The starting design is a 67-residue helical minibinder directed at a LAGLIDADG homing endonuclease from Thanatephorus cucumeris.

Target sequence: MYFKSYSLFCFTELYELFYTASGKKVVPLNIGELLTPIGLAYWIADDGCFCKSSQRVILCTDSFTLKEVNLLLEALNNKWNLESYRVSKGSGYRIVVPRRSLSILQSLLGPIMPPMMLHKVGL

Starting binder sequence: PPGLLRSIYFGIVMERAEESDDREEKLRILREGLRVFRRIRDRGHGSEMLEFFIRHLEREIETLERQ

The binder's first helix lies along a largely hydrophobic surface. Binder Leu4 sits among target Phe18, Trp43, Phe64 and Leu72, Ser7 rests on target Tyr42 and Trp43, and Ile8 meets target Phe18, Leu34 and Leu35. The second helix touches target Phe11, while the third joins binder Phe10 around target Tyr42. All structures and changes in binding described here are computed, not measured. Each trial alters the current lead, the best design so far.

Trial 1, Tyr9Phe, leaves predicted affinity about the same. Either ring packs against target Leu14, suggesting that the hydroxyl contributes little. The binder shifts and sheds a few contacts elsewhere, and the starting design remains the lead.

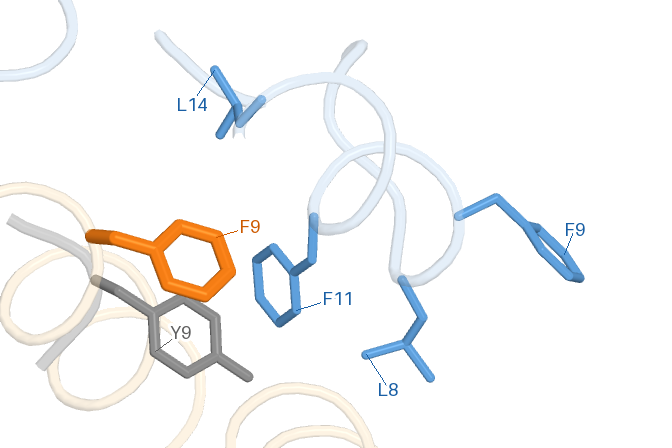
Tyr9Phe near target Phe11 and Leu14, with the old side chain gray, the new one orange and target residues blue. Dashes in these pictures mark polar contacts in a single prediction; some don't hold up in repeat predictions, and the text doesn't count them.

In trial 2, Ile8Pro/Phe10Leu/Ile12Lys, predicted affinity falls sharply. No reliable binding arrangement emerges, so the new contacts are unknown. Proline may disrupt the first helix, leucine replaces a ring that lay on target Ile38 and Tyr42, and lysine brings charge near target Leu34. Any of these could be responsible.

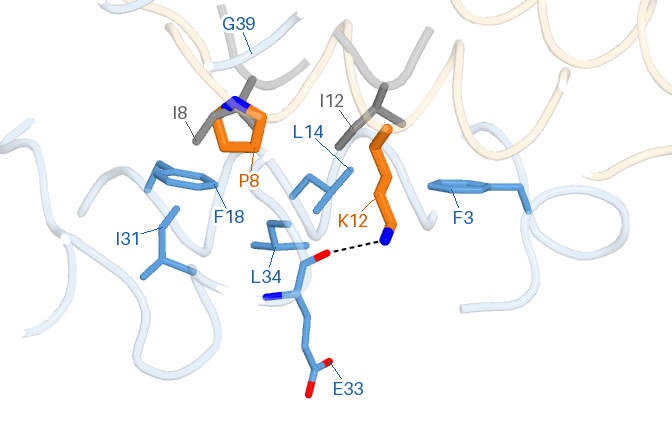
Ile8Pro and Ile12Lys with target Phe18, Ile31 and Leu34.

Trial 3 makes the single substitution Gly11Tyr, and predicted affinity falls steeply. The glycine only grazes target Thr36, Ile38 and Gly39, yet with tyrosine the binder cannot be placed with confidence. The helix probably passes too close here to admit a ring, so a position with few contacts need not have room to spare.

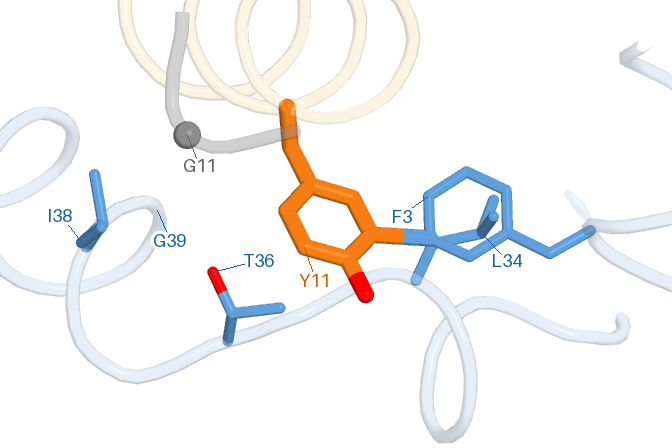
Gly11Tyr beside target Thr36, Ile38 and Gly39.

With Leu4Phe, trial 4, predicted affinity rises. The phenylalanine keeps leucine's contacts with target Trp43, Phe64 and Leu72 and exchanges Phe18 for Ile31. A larger, flat side chain plausibly fills this aromatic pocket better. The gain comes even though the binder shifts and its Ser7 loses a hydrogen bond to the backbone of target Trp43. This variant becomes the current lead.

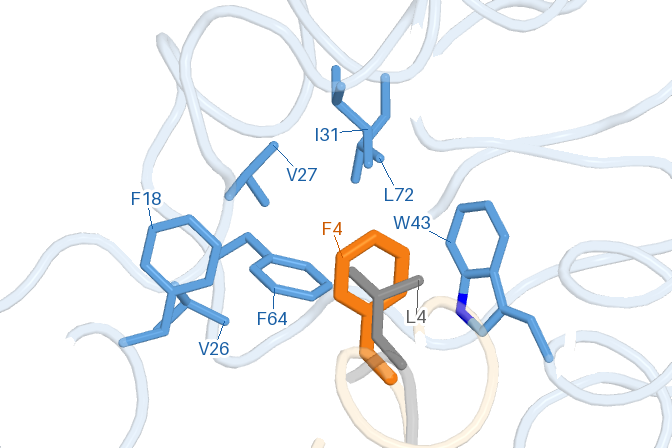
Leu4Phe among target Ile31, Trp43, Phe64 and Leu72.

Predicted affinity falls heavily in trial 5, Ile8Arg. The isoleucine packs against target Ile31 and Leu34, whereas the arginine variant yields no dependable model of the complex. Burying a charge against these nonpolar side chains is the likely cost.

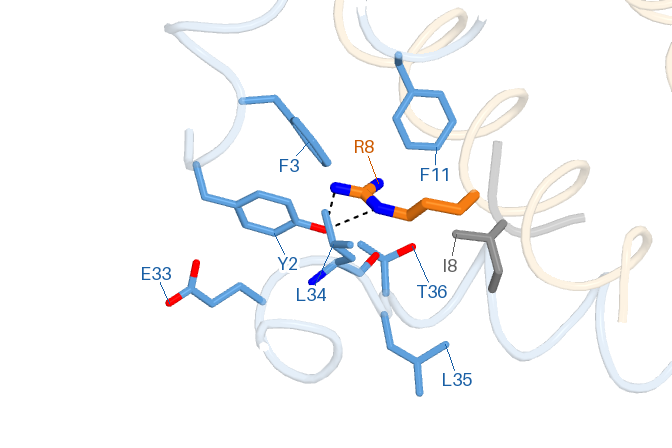
Ile8Arg near target Leu34 and Leu35.

Trial 6, Ser7Ala, barely changes predicted affinity. Alanine rests on target Tyr42 and Trp43 just as serine does. With the hydrogen bond already absent from the lead, a small side chain appears sufficient. The lead keeps its serine.

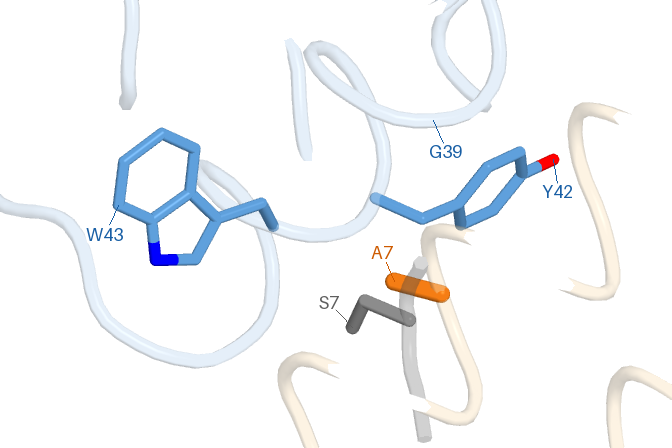
Ser7Ala against target Tyr42 and Trp43.

Glu15Trp/Arg28Tyr/Met49His, trial 7, brings a large fall in predicted affinity. Binder Glu15 packs on target Thr36, which tryptophan only brushes, and position 28 makes no lasting contact in either form. His49 gains a hydrogen bond to target Asp46 but loses methionine's packing on Ala45. The poorer packing may outweigh the new bond, though the three effects cannot be separated.

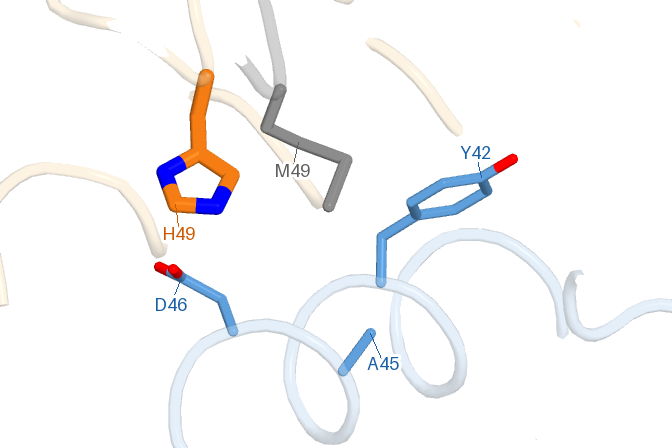
Met49His near target Tyr42, Ala45 and Asp46.

Trial 8 introduces Pro1Met/Pro2Glu/Arg43Ala, and predicted affinity rises. Where proline touched only target Phe64, the longer, flexible methionine also reaches Lys25, Val26 and Val27. Binder Glu2 now packs against target Lys25, a partner of opposite charge, and binder Phe4 adds target Val27. Ala43 gives up arginine's salt bridge to target Glu16. Fuller coverage of the target loop is a reasonable explanation, but no substitution can be credited alone. All three pass into the current lead.

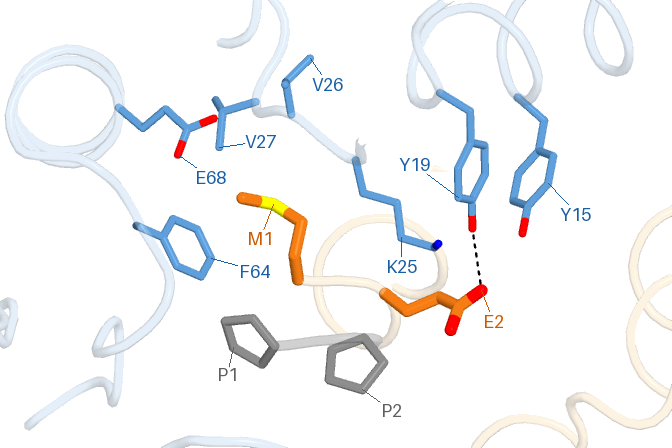
Pro1Met and Pro2Glu beside target Lys25, Val26, Val27 and Phe64.

In trial 9, Ile8Phe/Phe52Leu/Phe53Trp, predicted affinity falls a long way. Phe8 retains target Ile31 and Leu34 and adds Leu35. On the third helix, Leu52 leaves target Tyr42 for Met116, while Trp53 stays on Tyr42. Losing an aromatic partner for that tyrosine, or crowding by the larger rings, may be the cause.

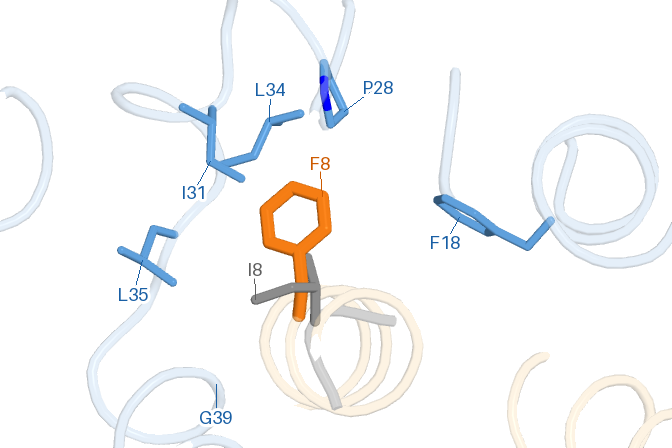
Ile8Phe among target Ile31, Leu34 and Leu35.

For Met1Trp/Leu5Pro/Arg16His, trial 10, the result is a steep fall in predicted affinity. Trp1 abandons methionine's site for target Phe11, Leu14 and Tyr15. Pro5 keeps target Phe18 but trades Pro28 for Tyr19 and Lys25, and His16 settles on target Tyr6 and Ser7. The binder shifts, and its Phe4 loses target Val27 and Phe64. New hydrogen bonds form, but apparently do not repay the disturbed packing.

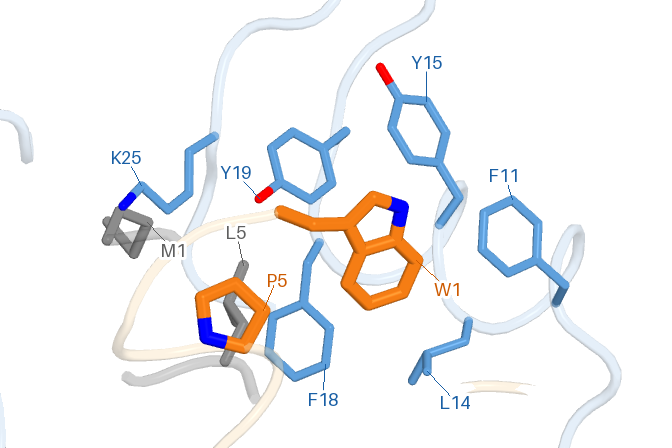
Met1Trp and Leu5Pro near target Phe11, Tyr15, Phe18 and Tyr19, with the old binder laid onto the new pose.

Trial 11 combines Glu2Thr/Ile12Phe/Val13Thr, and predicted affinity falls. Phe12 keeps target Leu34 and adds Tyr6, while position 13 stays clear of the target. Thr2 loses glutamate's contact with target Lys25, and as the binder shifts, its Met1 releases Lys25 and Val27. A looser hold on this loop could account for the decline.

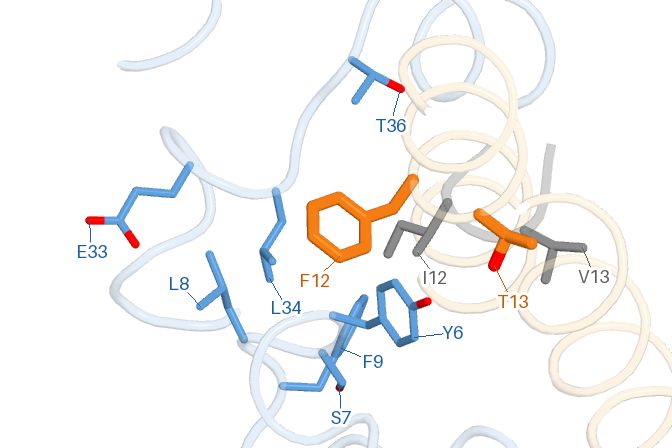
Ile12Phe and Val13Thr near target Tyr6 and Leu34.

A large fall in predicted affinity follows Gly3Arg/Gly11His/Ile40Trp in trial 12. In the lead, Gly3 skims target Asp46 and Ile40 has no consistent contact. The variant's placement is too uncertain to interpret. His11 is a natural suspect, since tyrosine alone was poorly tolerated there, but the other substitutions also add bulk.

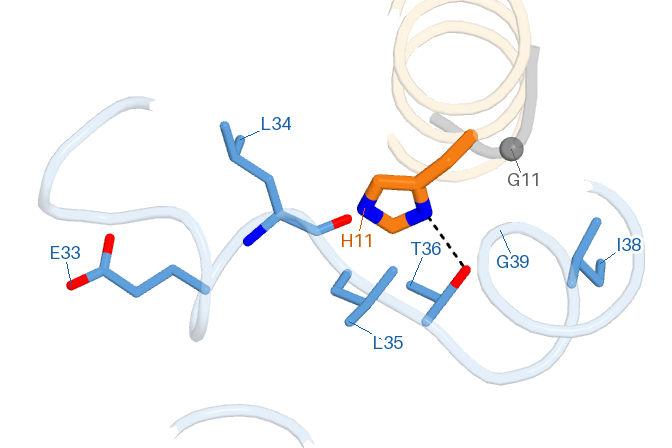
Gly11His beside target Thr36, Ile38 and Gly39.

Trial 13 is Ser7Gly, under which predicted affinity falls sharply. Glycine no longer packs on target Tyr42 and Trp43, the binder shifts, and its first two residues lose contacts with target Lys25, Val26 and Val27. Because alanine was tolerated in an earlier lead, the important feature is probably the beta carbon, which both fills space and favors a helix.

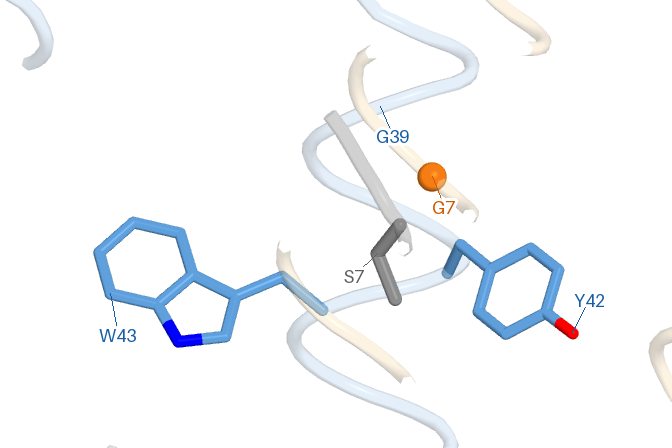
Ser7Gly near target Gly39, Tyr42 and Trp43.

Predicted affinity falls far below the lead's with Phe4Tyr/Ile8Leu/Glu32Asp, trial 14. Tyr4 forms a hydrogen bond to the backbone of target Val26 but loses Ile31 and Leu72. Leu8 exchanges target Ile31 and Leu34 for Leu35, and Asp32 loses a faint contact with target Phe11. These substitutions look conservative, yet together they seem to loosen the hydrophobic center of the interface.

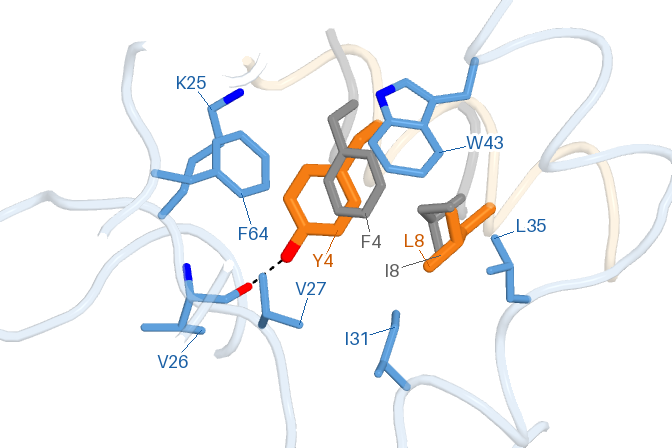
Phe4Tyr and Ile8Leu with target Val26, Ile31, Leu35 and Trp43.

In trial 15, Phe4Ile/Ser7Ala/Arg16Met, predicted affinity falls greatly. Ile4 holds target Trp43, Phe64 and Leu72 but misses Val27 and Ile31. Ala7 preserves serine's packing, and Met16 settles on target Leu8, which arginine only grazed. Binder Glu2 even gains a salt bridge to target Lys25. Since Ser7Ala was neutral earlier, an underfilled pocket at position 4 is a likely cause, although Met16 cannot be excluded.

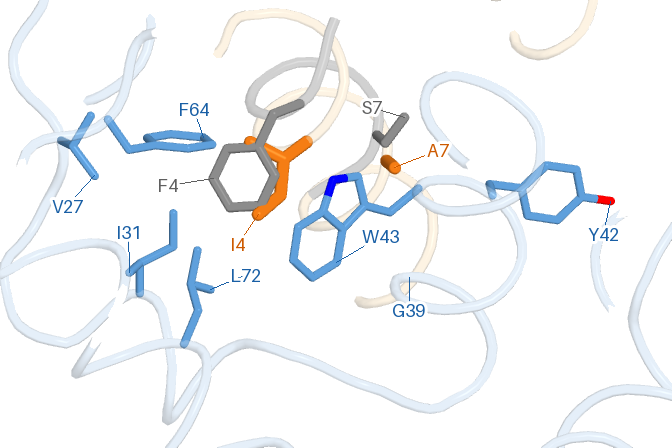
Phe4Ile and Ser7Ala with target Val27, Ile31, Tyr42, Trp43 and Phe64.

Trial 16, Phe4Tyr/Arg6Val/Ile12Asn, produces a large fall in predicted affinity. Tyr4 again bonds to the backbone of target Val26, this time losing Val27, Ile31 and Leu72. Val6 gains target Phe18, while Asn12 trades packing on target Leu34 for a hydrogen bond to Tyr6. The binder shifts, and its Met1 loses target Val26 and Val27. Polar contacts seem a poor exchange for nonpolar packing here.

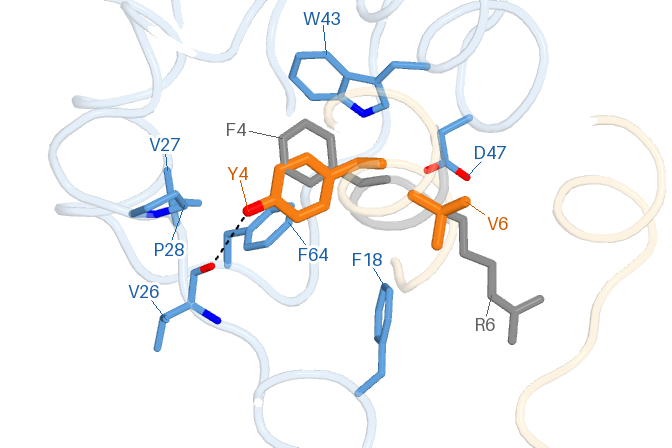
Phe4Tyr and Arg6Val with target Phe18, Val26, Trp43 and Phe64.

The best design overall comes from trial 8 and carries Pro1Met/Pro2Glu/Leu4Phe/Arg43Ala. Its interface is modelled with confidence, and its predicted affinity is far above that of the starting design.

Final binder sequence: MEGFLRSIYFGIVMERAEESDDREEKLRILREGLRVFRRIRDAGHGSEMLEFFIRHLEREIETLERQ

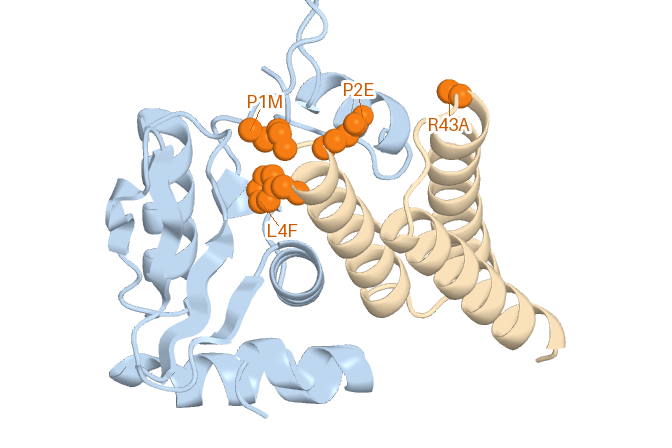
The final complex, with the target pale blue, the binder pale orange and the side chains that differ from the start as orange spheres.

Against this target, the predictions favor a closely fitted, hydrophobic first helix. Binder position 4 is best served by phenylalanine, among target Val27, Ile31, Trp43, Phe64 and Leu72. Position 7 needs a small side chain, serine or alanine, against target Tyr42 and Trp43. The lead also retains isoleucine at position 8 on target Ile31 and Leu34, glycine at 11, and phenylalanines at 10, 52 and 53 around target Tyr42, although those three were changed only in combinations. Met1 and Glu2, favored as part of a group, cover the target loop from Lys25 to Val27. The predictions argue against glycine at 7, a positive charge at 8, a bulky ring at 11, and hydrogen bonds gained at the expense of hydrophobic packing.